Reading a minibinder interface through its substitutions

The starting design is a 78-residue minibinder whose two helices lie against a largely helical stretch of a MATH domain-containing protein from Caenorhabditis remanei.

Target: MINDEYLESIAVVSMMLLDPEGFRRKMETDEEFRKKQMAWYEKQKAVYAEEERLEKEMKKKCNLKEKVEELDPKALEMAEKKKERNKRSRENKKKKKLIQKEAEAVKKMDSDANRSDEIRNIND

Starting binder: MSEEEKEKLERLIQEYEMQQIGYKSMAKILKKIREELEKNFDLDDEEREELAEDAMSILDRFRDRIDSLYYEIVRLLD

Predicted structure:
């Protein structure tokens, strides 16, 4: 039986890909749509945070070996495309860190009523 | 910075983060689809490469939109 979460993921990413402006508009104007997509986002974020943690552990163990690409022109082309995509991924991580720092700064500037600033964990 | 600009910035940052998760989810979906095709069909090397290139093309479109969101955010901070 196909998992409902898998189908939901396909639906969400397909909307993002095929009609990004429509997706943005529905996120802004349809509260039920927004709640559903935000719930999906939080679940996926947790999944990928765990995967990233595990990947770091595996990379730490296997970091000592590199594969040398053969001189096959097609293999070289694929390696170059992969290298470029890895470069974009690294650049996006830097952009994400910068944006996160800006977001934290804005939130601190906007917090006149600092609720639960002194509470480390909230059991809600 | 005005209250309206702060709210817009927060929405753009949330959208940027959501699109990053969307990219990772699309990559997983495409990988699973390719695995099921290889499992159920006897694909040759050319067919496997074409599927991988198609997957990469889709992911590049996704990345391009994420880059566009980055520019929106930077312009607002400017």
């Amino acid at each position: 039986m196909i998992n409902d979460e898998y189908l939901e993921s396909i639906a969400v990413v397909s909307m993002m890909l095929l009609d990004p402006e429509g997706f943005r508009r529905k996120m802004e104007t349809d509260e039920e749509f927004r709640k559903k997509q935000m719930a999906w986002y939080e679940k996926q974020k947790a999944v990928y945070a765990e995967e990233e943690r595990l990947e770091k552990e595996m990379k730490k163990k296997c970091n000592l070996k590199e594969k040398v690409e053969e001189l096959d022109p097609k293999a070289l082309e694929m390696a170059e495309k992969k290298k470029e995509r890895n470069k974009r991924s690294r650049e996006n991580k830097k952009k994400k860190k910068l944006i996160q720092k800006e977001a934290e700064a804005v939130k601190k500037m906007d917090s006149d009523a600092n609720r639960s600033d002194e509470i480390r964990n909230i059991n809600d | 910075m005005s209250e309206e600009e702060k709210e817009k910035l927060e929405r753009l940052i949330q959208e940027y983060e959501m699109q990053q998760i969307g990219y990772k989810s699309m990559a997983k979906i495409l990988k699973k689809i390719r695995e099921e095709l290889e499992k159920n069909f006897d694909l040759d090397d050319e067919e496997r490469e074409e599927l991988a290139e198609d997957a990469m093309s889709i992911l590049d479109r996704f990345r391009d939109r994420i880059d566009s969101l980055y520019y929106e955010i930077v312009r607002l901070l400017d």

On the binder's first helix, M18 and I21 sit among target side chains including F23, W40 and Y41, while I29 meets target Y6, S9 and I10. On its second helix, F62 covers target V13, M16 and L17. Binder E15 and E72 both form salt bridges with target R24. Every structure and outcome here is a computed prediction, with no binding experiment behind it. All substitutions are in the binder, and each trial builds on the current lead, initially this design.

1. E10Q neutralizes a glutamate near target D110, and F62W enlarges the ring on target V13, M16 and L17. Where does the variant stand in predicted binding? About level with the start, which remains the lead. W62 covers the same residues, so the patch seems to accept either aromatic ring.

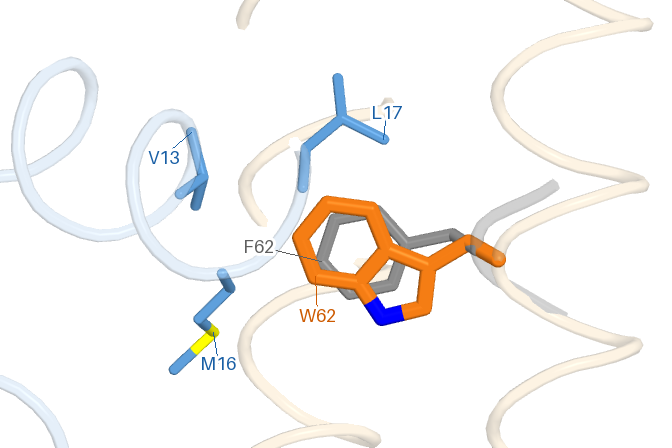
F62W beside target V13, M16 and L17, with the old side chain gray, the new one orange and target residues blue, as in all close-ups. The close-ups each come from a single predicted structure, whose polar contacts are dashed; the text goes by what most predictions agree on, which may be fewer bonds.

2. M56R replaces a methionine against target R85, and R65H an arginine against target P20. Is this a poorer binder? No, it is predicted to be better, and becomes the current lead. H65 keeps P20, R56 finds no stable partner, and both a repulsion and a salt bridge with target R88 disappear. These contacts do not clearly explain the gain.

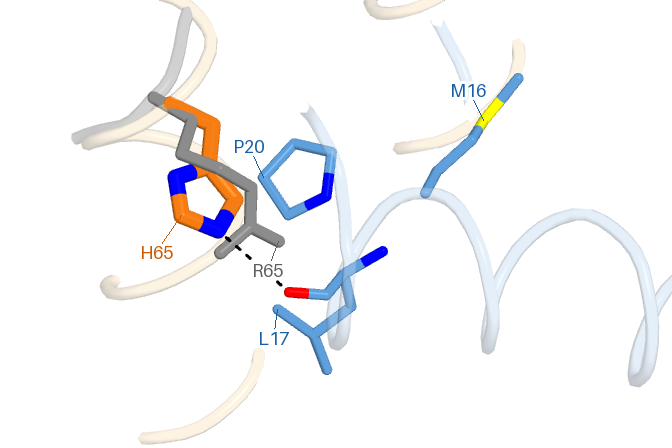
R65H with target M16, L17 and P20.

3. L12D, M26T, K32W and R61Y alter residues that respectively graze target R24, cover V13 and L17, meet Y6, and lean on L17. Which direction does predicted affinity move? Sharply downward. W32 and Y61 keep their partners, but T26 only brushes V13, and binder E72 loses its bridge to target R24. A polar threonine may suit the hydrophobic patch poorly, though no substitution is isolated.

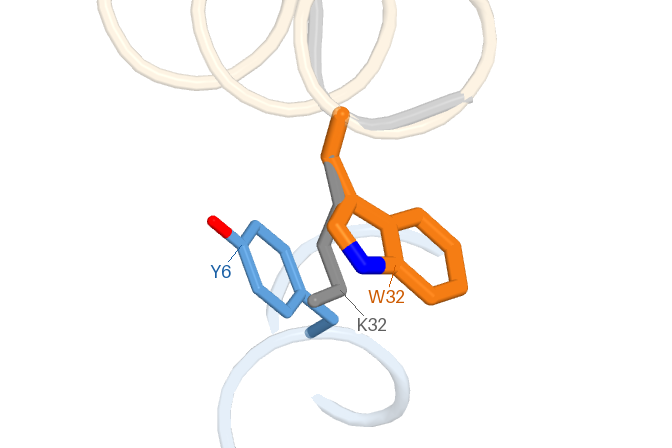
K32W with target Y6.

4. E15V removes a salt bridge to target R24, and M26F changes the residue on target V13 and L17. K28Y replaces a lysine contacting target Y48 and E51, and L69W a leucine skimming R24. Would this binder hold on more firmly? No, far less firmly in the prediction, with no reliable placement on the target. Losing two salt bridges while adding three bulky rings is a plausible cause.

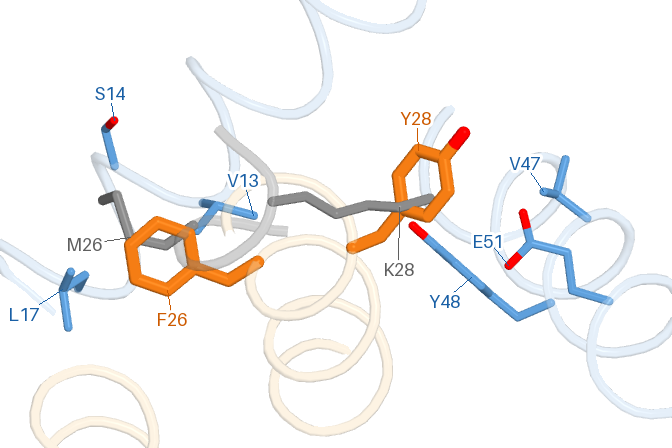
K28Y and M26F with target V13, S14, L17, V47, Y48 and E51.

5. R61V shortens a residue on target L17, and E72K reverses a charge paired with target R24. Does the variant gain or lose affinity? It is predicted to lose. V61 still touches L17, but K72 now sets a positive charge beside R24, making repulsion the likelier explanation.

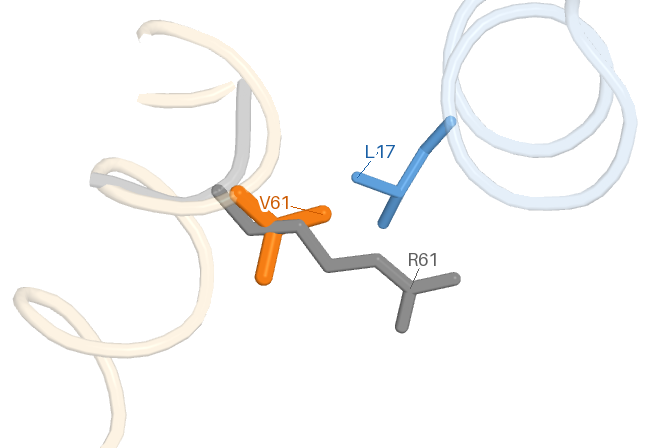
R61V with target L17.

6. M26E puts an acid where methionine covers target V13 and L17, and H65R restores arginine where histidine touches target P20. Would we regret ordering it? Probably, since predicted binding gets much worse. The binder shifts, E26 reaches only V13, and R65 approaches the like-charged target R24. A carboxylate against a hydrophobic surface is probably costly, because it sheds water without gaining a partner.

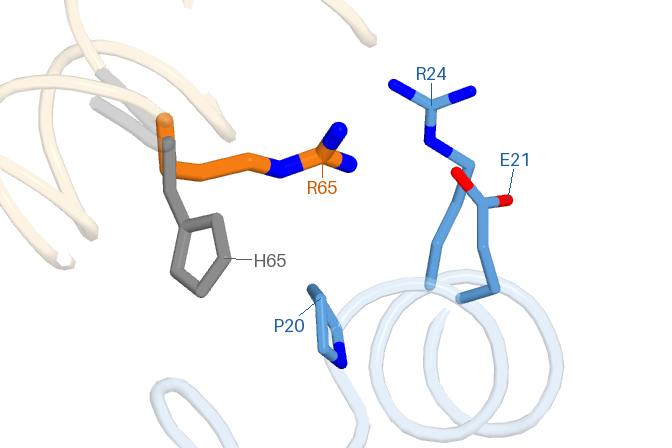
H65R with target P20, E21 and R24.

7. R11E reverses a charge paired with target E28, and L12V trims a residue grazing target R24. E49H lies off the interface, while R61V again shortens the residue on target L17. How does this compare with the current lead? It is predicted to fall far behind. The binder shifts, the E28 bridge vanishes, and binder E72 parts from R24. V61 retains L17, so the lost charge pairs may matter more.

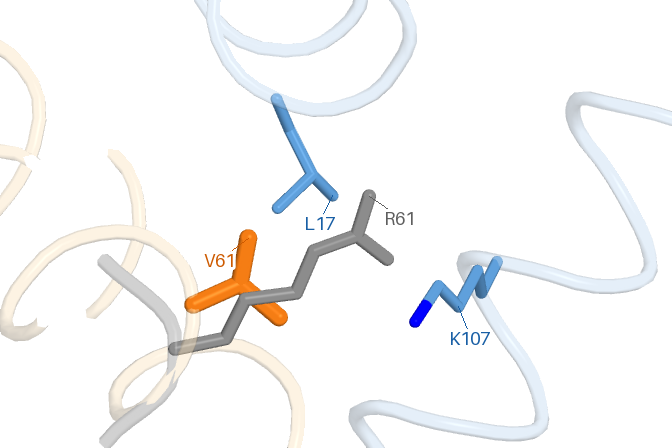
R61V with target L17 and K107.

8. Q19W replaces a glutamine on target M16, and H65R the histidine on target P20. Y23F and D60Q alter residues without lasting target contact. Is the result a poorer binder? No, it is predicted to be better, and becomes the current lead. In a shifted pose, W19 spans M16 and P20, and R65 pairs with target E21, though still near R24. Binder E17 hydrogen-bonds to target Y41, and binder I58 reaches target L17. The broad tryptophan ring plausibly helps by covering nonpolar surface, but the four substitutions share the credit.

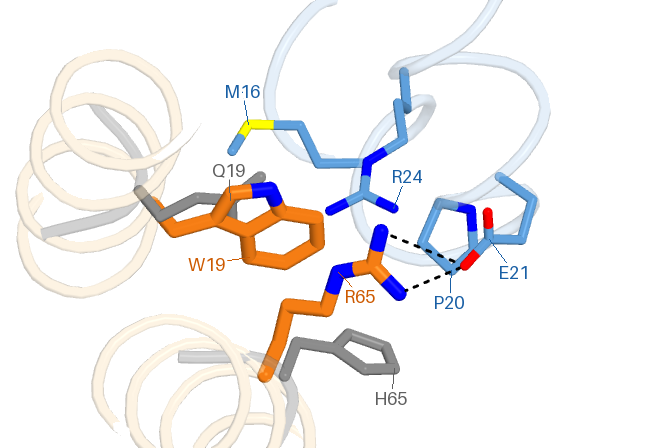
H65R and Q19W with target M16, P20, E21 and R24.

9. R34K and A52S change two residues that make no stable contact with the target. Which way does predicted affinity go? It stays about the same, and the lead is unchanged. The binder shifts, but neither new side chain engages the target, which probably explains the indifference.

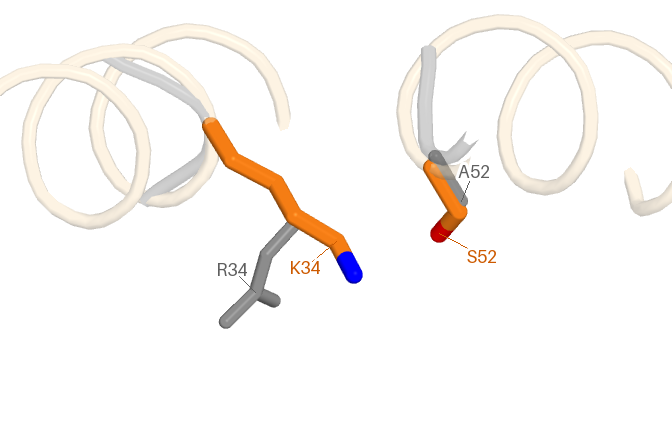
R34K and A52S, with no target residue near enough to draw.

10. K24V shortens a residue on target Y48, and M26K charges the one on target V13 and L17. F62V removes the ring over target V13, M16 and L17, and R65E reverses the partner of target E21. Would the grip be firmer? No, it is predicted to be far weaker, and no dependable pose emerges. The hydrophobic patch probably suffers from both lost cover and added charge, while E65 could repel E21.

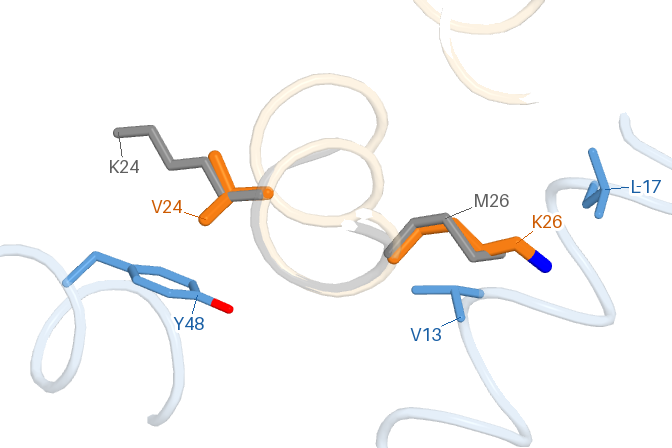
M26K and K24V with target V13, L17 and Y48.

11. Q20E changes a residue with no regular partner, and K24R the lysine on target Y48. Is affinity gained or lost? Neither, as predicted affinity is roughly conserved and the lead stays. R24 of the binder keeps Y48 and adds a salt bridge to target E51. Water may compete for this pair and limit its value.

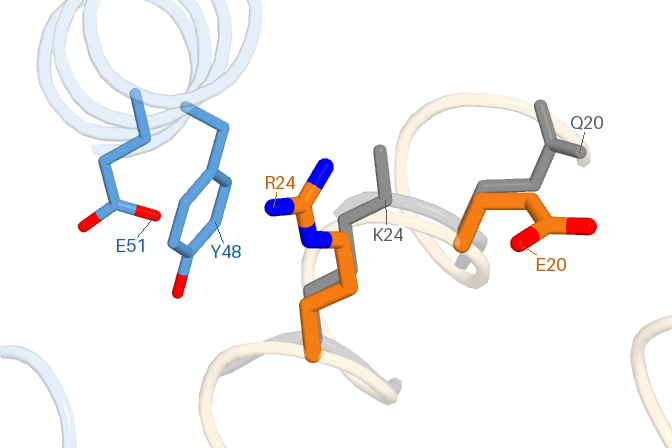
K24R and Q20E with target Y48 and E51.

12. M18N replaces the methionine nestled among target F23, M27, Q37, M38, W40 and Y41. W19Y, I29M and R65Y alter residues meeting, respectively, target M16 and P20, the Y6, S9 and I10 group, and E21. Would this be an order to regret? Probably, because predicted binding drops steeply. In a different pose, N18 touches only Y41, Y19 loses P20 but hydrogen-bonds to the M16 backbone, and Y65 trades the salt bridge for P20. M29 keeps the same partners. Asparagine may be too short and polar to fill the methionine's pocket.

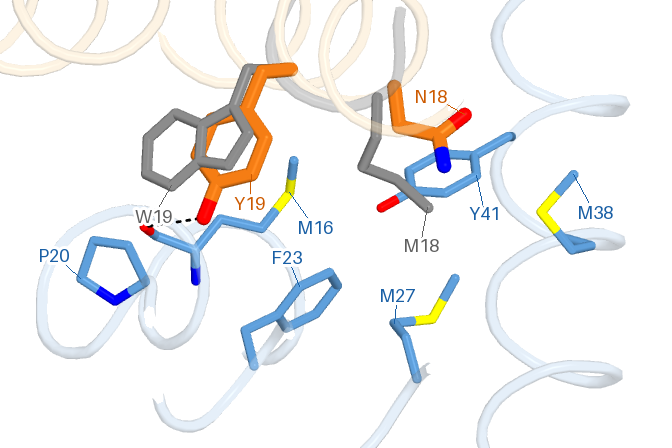
M18N and W19Y with target M16, P20, F23, M27, M38 and Y41.

13. Q14E charges a residue on target M38, and V74L enlarges one clear of the target. Where does this variant stand? About level in predicted binding, so the lead stays. In a different pose, E14 keeps M38 and pairs with target R34. Once again, an extra salt bridge brings no evident benefit.

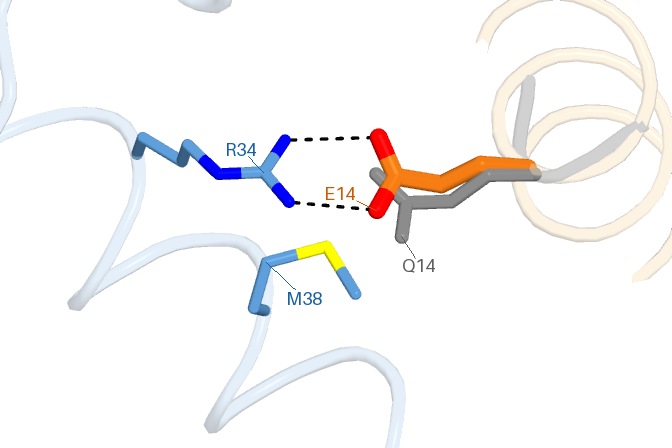
Q14E with target R34 and M38.

14. I21M changes the residue against target W40, Y41, Q44, K45 and Y48, and K28R the one meeting Y48 and E51. Is this a poorer binder? No, it is predicted to be about equivalent, and is not carried forward. Both replacements keep their partners, although binder E17 loses its hydrogen bond to Y41. Preserving hydrophobicity at 21 and positive charge at 28 seems sufficient.

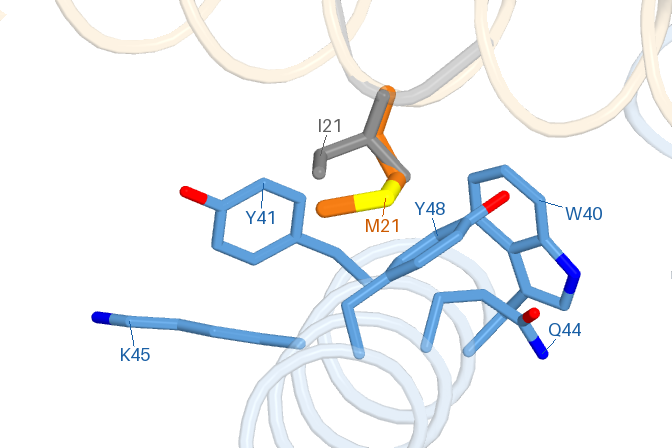
I21M with target W40, Y41, Q44, K45 and Y48.

15. M18L alters the residue in the pocket around target F23 and Y41, and M26A cuts back the one on target V13 and L17. Which direction does predicted affinity take? It holds about steady, as does the lead. In a different pose, L18 touches F23, W40 and Y41, while A26 just grazes V13. Full contact at 26 thus looks dispensable, suggesting that any earlier harm there comes from introducing polarity, charge or bulk.

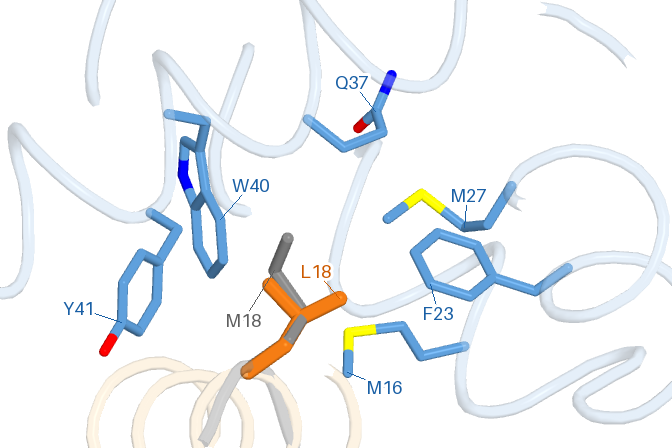
M18L with target M16, F23, M27, Q37, W40 and Y41.

16. E17Y replaces the glutamate hydrogen-bonded to target Y41, and V74L again changes a noncontacting residue. Would the binder hold more firmly? No, about as firmly in the prediction, so the lead stays. The pose differs, and Y17 rests on Y41 without the hydrogen bond. Contact between the rings may compensate.

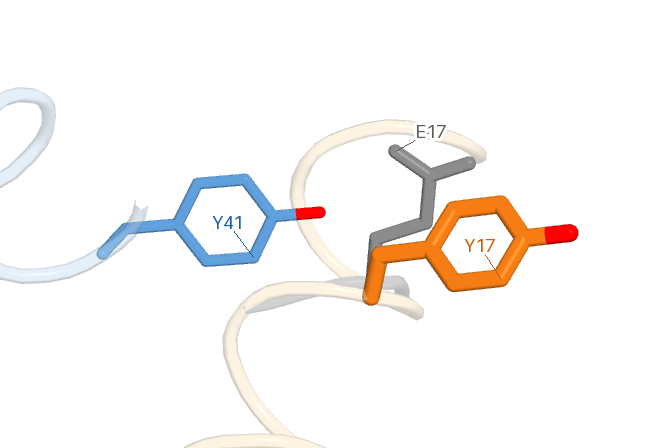
E17Y with target Y41.

17. M1P replaces a residue touching target D110, and D78N one with no partner. M18L revisits the pocket around target F23, and I29M the contact with target Y6, S9 and I10. Does affinity rise or fall? It is predicted to fall. P1 loses D110, L18 misses target Q37 and M38, and M29 adds target V13. Binder I21 and K32 also lose target K45 and Y6, respectively. Since M18L is tolerated in trial 15, suspicion falls on the other substitutions or their combination.

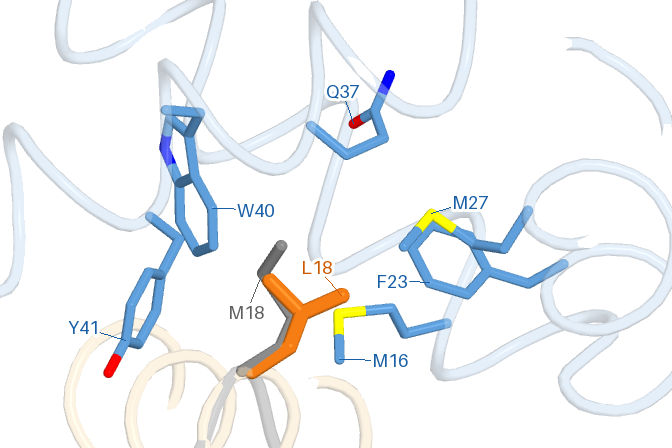
M18L with target M16, F23, M27, Q37, W40 and Y41.

18. K6W, I13Y and D78Q change residues with no lasting target contact in the current lead, while M18H replaces the methionine in the pocket around target F23. Would we regret this one? Not really, since predicted binding is about unchanged, and the lead stays. In a different pose, H18 touches target M16, F23, Q37, M38 and Y41, and the other three remain disengaged. Histidine is polar, but its ring may fill the space better than asparagine does.

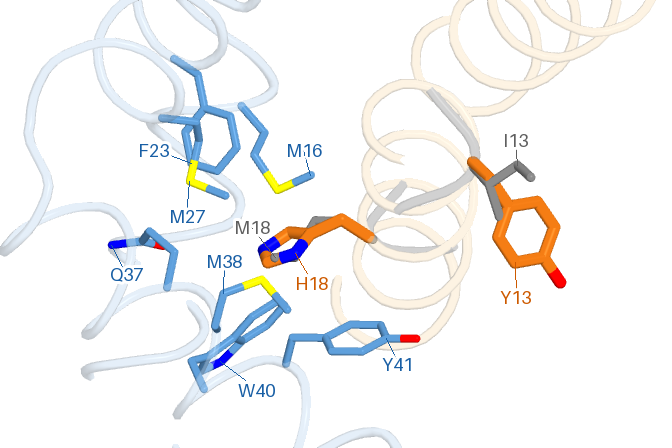
M18H and I13Y with target M16, F23, M27, Q37, M38, W40 and Y41.

The best design overall comes from trial 8 and is predicted to bind better than the start, with a confidently modelled interface. It carries Q19W, Y23F, M56R and D60Q, with position 65 back to arginine.

Final binder: MSEEEKEKLERLIQEYEMWQIGFKSMAKILKKIREELEKNFDLDDEEREELAEDARSILQRFRDRIDSLYYEIVRLLD

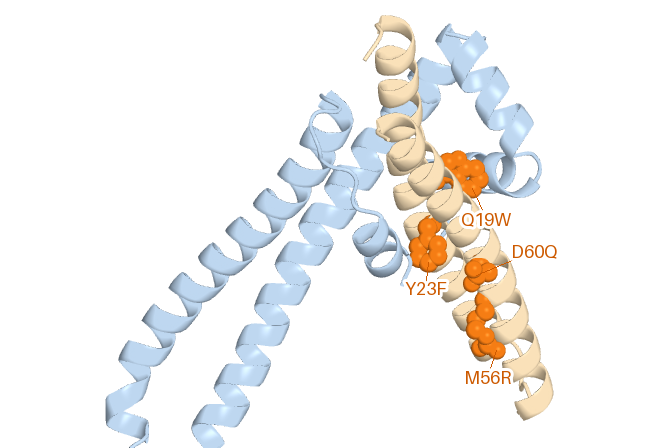
The final complex, with the target pale blue, the binder pale orange and side chains that differ from the start as orange spheres.

What does this target want? The predictions favor covering two largely hydrophobic regions. Around target F23, W40 and Y41, binder position 18 needs enough bulk to occupy the pocket, with methionine, leucine or histidine, and 21 takes isoleucine or methionine. Across target V13, M16, L17 and P20, they favor an aromatic ring at 62, tryptophan at 19, and methionine or alanine at 26. Isoleucine at 29 covers the neighboring target Y6 and I10.

Around these regions, the predictions favor acids at binder 15 and 72 facing target R24, a basic residue at 28 facing target E51, and arginine at 65 near target E21. Additional salt bridges bring no clear predicted gain. They argue against polar, charged or bulky replacements at 26, asparagine at 18, and reversing paired charges, although each warning rests on substitutions made in combination.